# Side-chain changes in a minibinder against a mycobacterial cytochrome P450

The target is a cytochrome P450 from Mycobacteriaceae, and the sequence used may cover just one domain. The site combines a stretch of β-strand near its C-terminus with neighbouring helices.

Target sequence: MRQFANGELKGSDSVLGRLLAHADDGSLTDDQLFLIAMLLLIAGNETTTNLLGGMSDTLARNRDQFEMICAKPDLIPMAVEEQPRILTPIQNLYRYTRADYRVGEVTIPAGSRVMLNFAAANRDPLVFENPDEYHADRNPRNHIAFGYGAHMCVGAPLARMEAQAVLRELVTQASGIAPAGETAWSTNTSLRGPTHLLIVLTRA

Starting binder, 71 residues: GPKVYIDKDGNPVIADLGDGRWIVIIFMNSDLEEQLEVLEKALDSDELPDEEKEAIKEMAEQLKELIKKLQ

Predicted starting complex, target first:
Amino acid sequence: MRQFANGELKGSDSVLGRLLAHADDGSLTDDQLFLIAMLLLIAGNETTTNLLGGMSDTLARNRDQFEMICAKPDLIPMAVEEQPRILTPIQNLYRYTRADYRVGEVTIPAGSRVMLNFAAANRDPLVFENPDEYHADRNPRNHIAFGYGAHMCVGAPLARMEAQAVLRELVTQASGIAPAGETAWSTNTSLRGPTHLLIVLTRA
Amino acid sequence: GPKVYIDKDGNPVIADLGDGRWIVIIFMNSDLEEQLEVLEKALDSDELPDEEKEAIKEMAEQLKELIKKLQ
């Protein structure tokens, strides 16, 4: 949030630019501005919006992990990296085999159409201990949510930077987070993100 | 009662419960009838404390007034 408050977005028609205009005229307190900016996600299916919405829901449902980050803000980069591992925004891609491939005990014949299931790979128990659990300190170096070929990495540095900034402000302004309703999720099987989010925050 | 804050377009976004808690709502679309439906479903939940339901009820009432004004 403070990165975006440095005037780079003033006069913008973006949601963040409109929030900064309200802060300048004194109609919102700094903590109200942060809450609105953090949780008023940019409309649409952009990777950044899906990451932020998913992370807010994940932390609301894992309060012990949120509290851990509050106690140790140095965890923020790892916590942000854990989110796309457990809830992968782009879930799968397809490839064709040019030769027989052996995968464990199975041989995939040449000419097969294969789904590369990133969401499943990011939950592989052979790679990640307790893969269905969110752990803010996991430091999941081997996940593939952002780093598969040239198709996925273009927006990742910006998405990480924005998510880290939002999480830093969230743990500064709030000591608790919990769901206040069910989160609805996009019906797109290849791209996962919420359509709405309802949470309760407790002030620090 | 809870203080409900609305954005410049009239949508309820925050309810301040007055005891250090806020209810925060984010919608990724601007369909007001869908937004009202989400709030009403939350009111049917058995998992929310009465104080949080009262705040959500107030947000829903403000959204109903907005919908009425736009008709």
């Amino acid at each position: 949030m403070r990165q975006f408050a440095n005037g780079e977005l003033k006069g913008s028609d973006s949601v963040l630019g409109r929030l900064l205009a309200h802060a300048d005229d004194g109609s919102l307190t700094d903590d109200q501005l942060f809450l609105i900016a953090m949780l008023l996600l940019i409309a649409g299916n952009e990777t950044t919006t899906n990451l932020l919405g998913g992370m807010s829901d994940t932390l609301a449902r894992n309060r012990d992990q949120f509290e851990m980050i509050c106690a140790k803000p140095d965890l923020i980069p790892m916590a942000v990296e854990e989110q796309p591992r457990i809830l992968t925004p782009i879930q799968n891609l397809y490839r064709y085999t040019r030769a027989d491939y052996r995968v464990g005990e199975v041989t995939i014949p040449a000419g097969s159409r294969v789904m590369l299931n990133f969401a499943a790979a990011n939950r592989d128990p052979l790679v990640f201990e307790n893969p269905d659990e969110y752990h803010a300190d996991r430091n999941p170096r081997n996940h593939i949510a952002f780093g598969y070929g040239a198709h996925m990495c273009v927006g990742a540095p910006l998405a990480r930077m924005e998510a880290q900034a939002v999480l830093r402000e969230l743990v500064t302004q709030a000591s608790g987070i919990a769901p206040a309703g069910e989160t609805a999720w996009s019906t797109n099987t290849s791209l996962r993100g919420p359509t709405h989010l309802l949470i309760v925050l407790t002030r620090a | 009662g809870p203080k409900v804050y609305i954005d410049k377009d009239g949508n309820p976004v925050i309810a301040d419960l007055g005891d250090g808690r806020w209810i925060v709502i984010i919608f990724m679309n601007s369909d007001l009838e869908e937004q009202l439906e989400v709030l009403e479903k939350a009111l049917d939940s058995d998992e929310l404390p009465d104080e949080e339901k009262e705040a959500i009820k107030e947000m829903a009432e403000q959204l109903k007034e907005l919908i009425k004004k736009l008709q």

The binder's third strand pairs with the target's strand: binder G20, W22, V24, I26 and M28 form backbone hydrogen bonds with target R203, L201, I199, L197 and T195, respectively.

All structures and binding effects here are computed, not measured. Each mutant is made from and compared with the working design, meaning the best one so far. Changes always refer to the binder.

## 1. N29G

N29G is predicted to strengthen binding, and the mutant becomes the working design. This loop asparagine, just past the third strand, has no steady target contact, while glycine grazes target T195. Elsewhere, binder I23 gains packing against target L198, and binder Q35 against target H196. Glycine's flexibility may let the strand and first helix settle against the target.

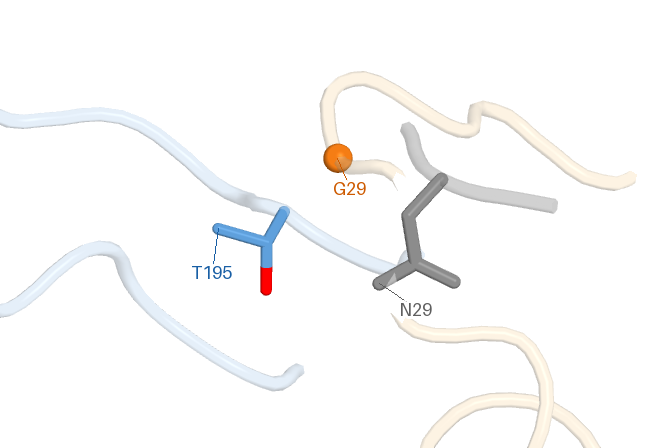
N29G beside target T195, with the old side chain in gray, the new residue in orange and the target in blue. The close-ups each come from a single predicted structure, whose polar contacts are dashed; only those that persist from model to model count as bonds in the text.

## 2. V4Q+D7L+M28T

V4Q+D7L+M28T is predicted to bind far more weakly and is dropped. Beforehand, binder V4 in the first strand has no steady contact, and loop residue D7 only brushes target R18 and H22. Binder M28 rests against target T49, P194 and T195, which shorter threonine may struggle to reach. The mutant has no reliable pose, however, and the changes cannot be separated.

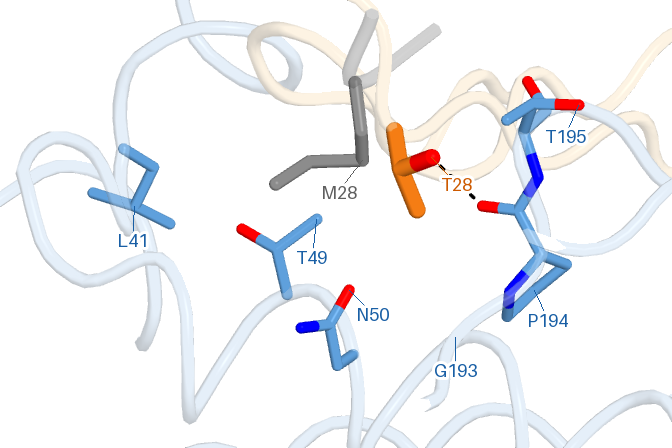
M28T with target T49, N50, P194 and T195.

## 3. I56E

I56E greatly weakens predicted binding, so isoleucine stays. From the second helix, I56 lies against target L198; with glutamate, the binder cannot be placed confidently. Burying a charge is costly and could disturb either the interface or the binder's own core.

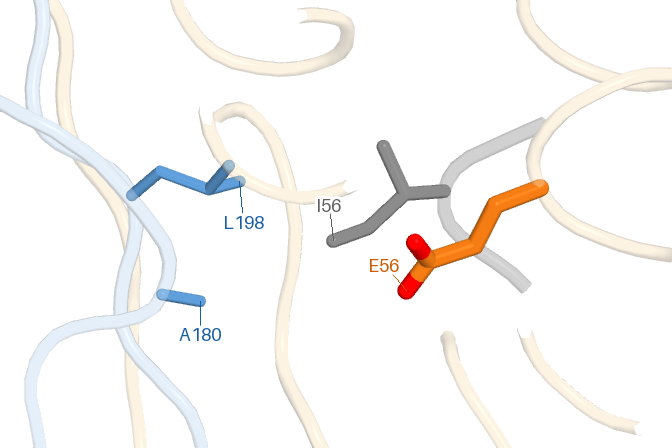
I56E laid onto the earlier design's pose, near target A180 and L198.

## 4. W22Y

With W22Y, the binder is predicted to bind more tightly, and the change is kept. Tryptophan contacts target Q32, whereas tyrosine sits against target F34 and M38, retaining the backbone bond to target L201. Binder Y5, V13 and I14 also pick up target L35, I42 and M38, respectively. The smaller ring plausibly lets the binder's sheet fit better against this hydrophobic helix.

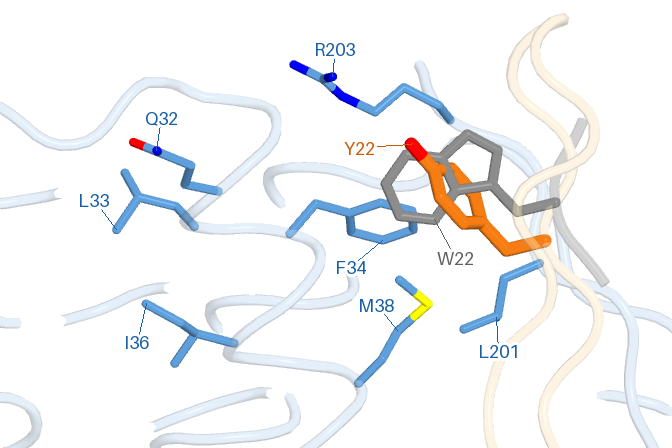
W22Y among target Q32, F34, M38 and L201.

## 5. I6L+Y22D+V24I

I6L+Y22D+V24I is predicted to weaken binding sharply and is discarded. Binder I6, in the first strand, has no lasting target contact. Binder Y22 covers target F34 and M38, while binder V24 nestles among target M38, I42, I199 and L201. No dependable pose emerges afterwards. Aspartate's charge may be unwelcome on this oily patch, and isoleucine may crowd it, but neither is tested alone.

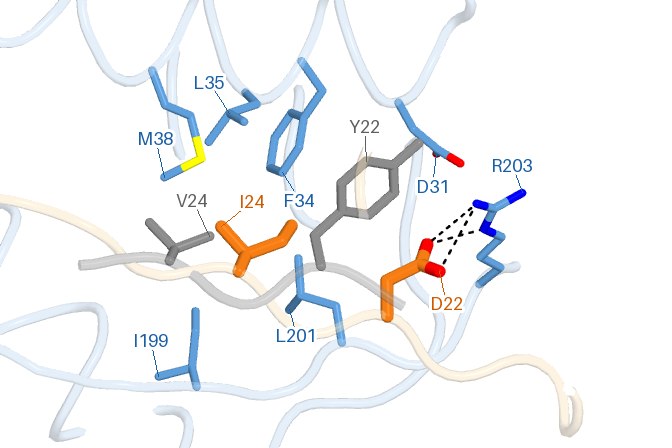
V24I and Y22D facing target F34, M38, I199 and L201.

## 6. V4L+I26L+M28R

Tighter binding is predicted for V4L+I26L+M28R, and all three changes join the working design. Position 4 still lacks a steady contact. At 26, packing moves from target L41 and L197 to target I42. At 28, arginine gives up methionine's packing against target T49, N50 and P194 but hydrogen-bonds to N50. Both backbone bonds persist.

Binder Y22 and E52 gain contact with target R203 and V200, respectively, while binder I14, I23 and V24 lose some packing. Arginine's long reach may suit the polar target N50, though the credit belongs to the set.

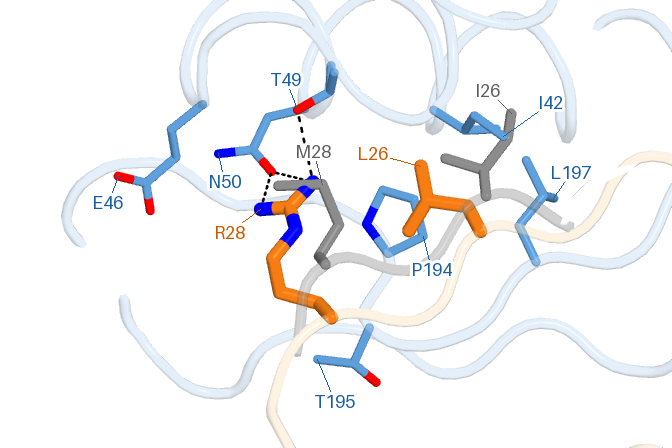
I26L and M28R with target I42, N50, T195 and L197.

## 7. G20I

G20I is predicted to bind much more weakly, so glycine remains. This loop residue makes the backbone bond to target R203, and the mutant has no trustworthy pose. The turn into the third strand may need backbone angles that glycine adopts easily and β-branched isoleucine resists.

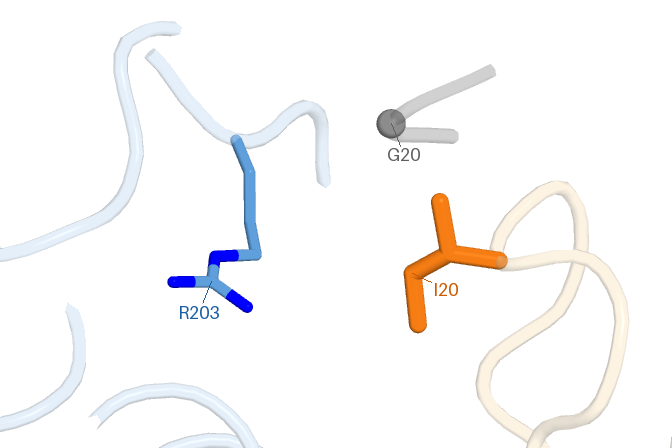
G20I overlaid on the earlier design's pose, beside target R203.

## 8. L26F+R28Y+E52I

L26F+R28Y+E52I weakens predicted binding substantially and is set aside. Where leucine meets target I42, phenylalanine also reaches target L41, G53, S56, L197 and I199. Tyrosine trades the hydrogen bond to target N50 for packing against target T49 and P194. Position 52, in the second helix, stays on target V200. Crowding or the lost hydrogen bond could contribute; broader contact need not mean a better fit.

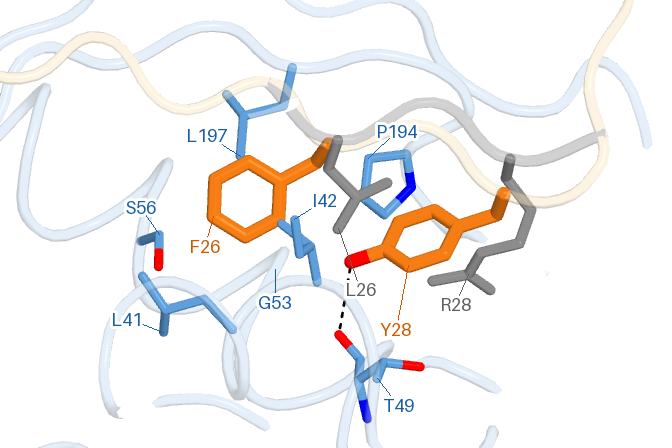
L26F and R28Y amid target L41, I42, T49, G53 and P194.

## 9. F27L

Much weaker binding is predicted for F27L, which is not kept. Both side chains reach target H196 from the third strand. Binder L26 gains target P194 and L197, while binder R21 loses target V200. These contacts do not explain so large an effect, although a flat ring may suit the histidine better.

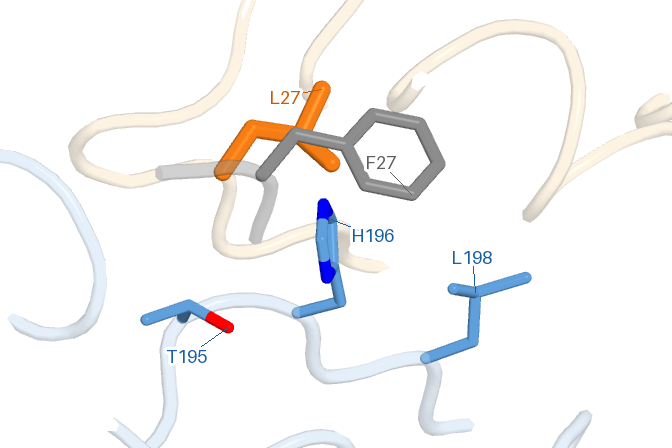
F27L next to target T195, H196 and L198.

## 10. Y22N

Y22N is predicted to weaken binding greatly, so tyrosine stays. Its ring lies against target F34, M38 and R203, whereas the asparagine mutant has no reliable placement. This single change suggests that a small polar side chain cannot replace the ring, consistent with the mutant containing Y22D.

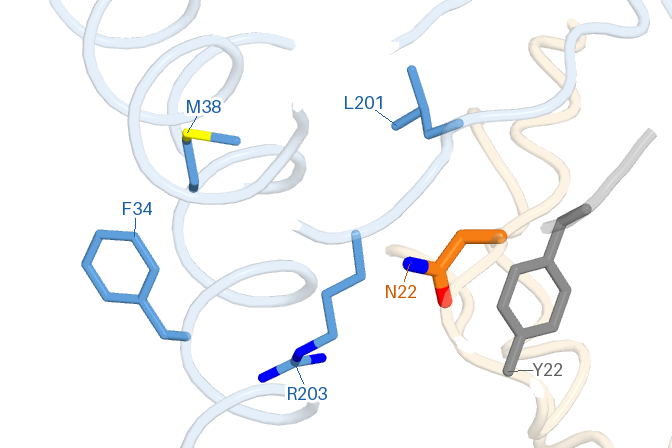
Y22N with target F34, M38, L201 and R203.

## 11. A42P

The A42P mutant is predicted to bind far more weakly and is dropped. Alanine only skims target A180 and L198, yet with proline the bound arrangement becomes uncertain. Proline lacks a backbone NH, so it probably distorts the first helix, where this residue sits.

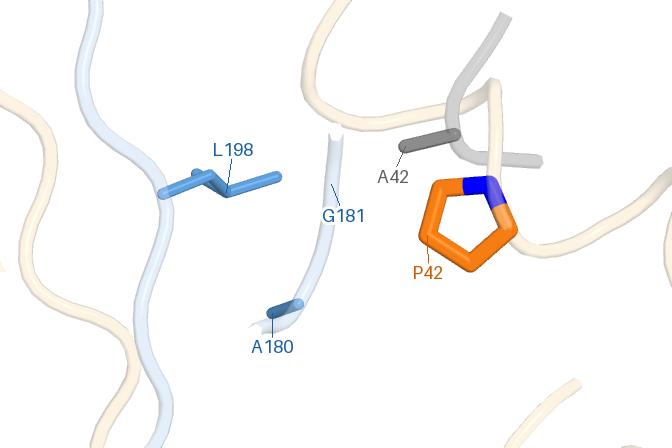
A42P near target A180, G181 and L198.

## 12. L39M+L48M+E52D

For L39M+L48M+E52D, predicted binding is much weaker, and the working design stands. The original residues, in the first helix, a loop and the second helix, touch target L198, A180 and V200, respectively. The mutant yields no convincing pose. More flexible methionines and a shorter aspartate might loosen this packing, but their separate effects are unknown.

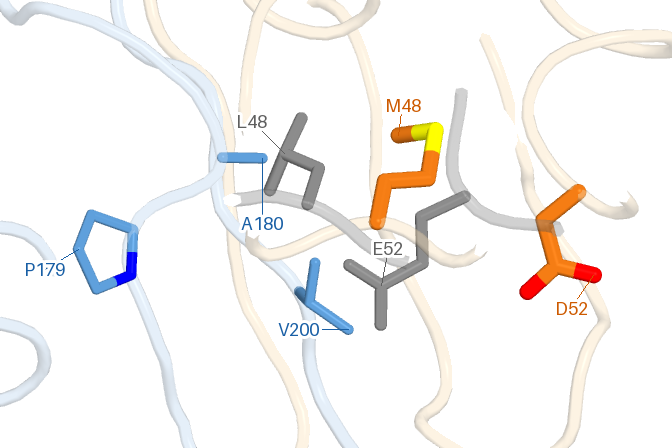
L48M and E52D laid onto the earlier design's pose, by target P179, A180 and V200.

## 13. V38I

V38I leaves predicted binding about unchanged and is not adopted. Valine, in the first helix, contacts target H196 and L198; isoleucine keeps only H196. Binder L26 gains target P194 and L197, and binder Q35 gains target H196, perhaps offsetting that loss.

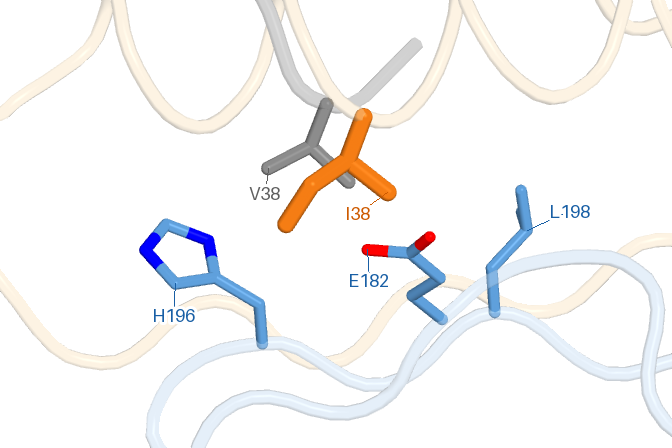
V38I beside target E182, H196 and L198.

## 14. I23Y+A42H+E52V

I23Y+A42H+E52V is predicted to bind much more weakly and is discarded. Binder I23, in the third strand, and A42 initially make only glancing contact. Tyrosine now presses against target A180 and V200, and histidine against target G181, H196 and L198, hydrogen-bonding to H196. Position 52 leaves target V200 and merely grazes target L198. The pose shifts, suggesting that the added bulk displaces the binder.

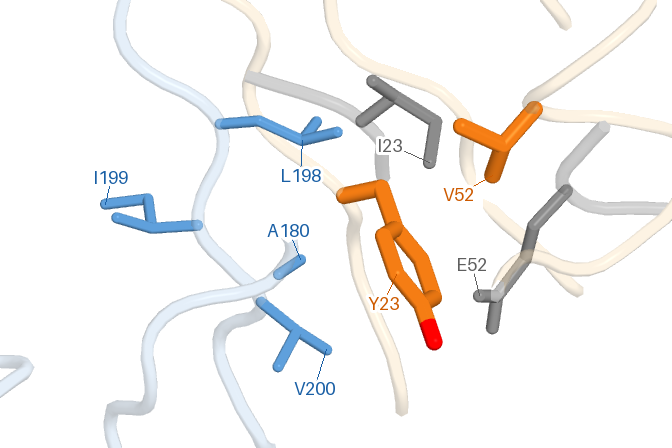
I23Y and E52V, with the old binder laid onto the new pose, near target A180, L198 and V200.

## 15. Y22W+L26I+R28M

Y22W+L26I+R28M, restoring three starting residues, is predicted to weaken binding sharply and is not kept. Tryptophan contacts target L35 instead of M38, isoleucine adds target L41 and L197, and methionine regains target T49 and P194 without the hydrogen bond to target N50.

Binder I14 loses target M38 and L39, and binder V24 loses packing against target I199. New contacts from binder E34 and Q35 to target T195 and H196 apparently fail to compensate. The result supports Y22, L26 and R28 as a group.

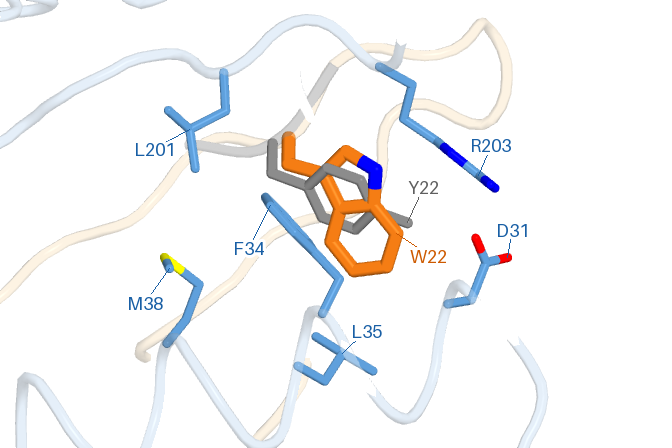
Y22W among target F34, L35, M38 and R203.

## What this target wants

The best design is mutant 6, carrying V4L+W22Y+I26L+M28R+N29G. It is predicted to bind far more tightly than the start, with a confidently modelled interface.

Final sequence: GPKLYIDKDGNPVIADLGDGRYIVILFRGSDLEEQLEVLEKALDSDELPDEEKEAIKEMAEQLKELIKKLQ

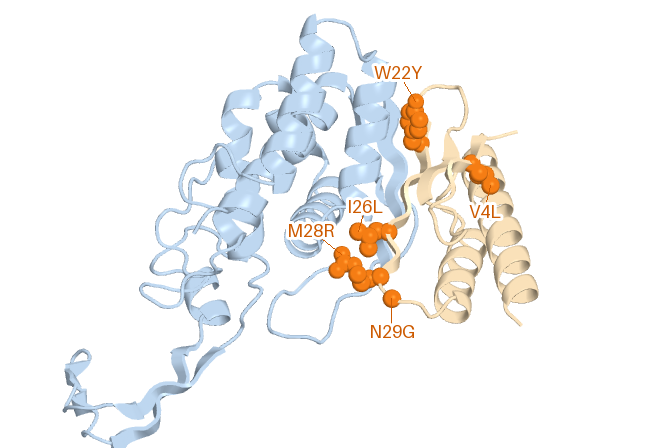
The final complex, with the target pale blue, the binder pale orange and side chains that differ from the start as orange spheres.

The predictions favor a binder strand paired with the target's backbone through positions 20, 22, 24, 26 and 28, with glycines at 20 and 29. Toward the target's helices, they favor tyrosine at 22 against target F34 and M38, and modest aliphatic side chains at 24 and 26. Arginine at 28 reaches target N50, although the preferences at 24, 26 and 28 rest on combined changes. Binder Y5, V13 and I14 extend the hydrophobic surface.

On the strand's other face, phenylalanine at 27 is favored over leucine against target H196. Binder I25, V38 and L39 cover target L198, binder L48 meets target A180, and binder R21 and E52 rest on target V200. Binder K41 forms a salt bridge with target E182.

The predictions argue against small polar residues at 22, isoleucine at 20, proline at 42, glutamate at 56, and adding bulk simply to touch more of the target.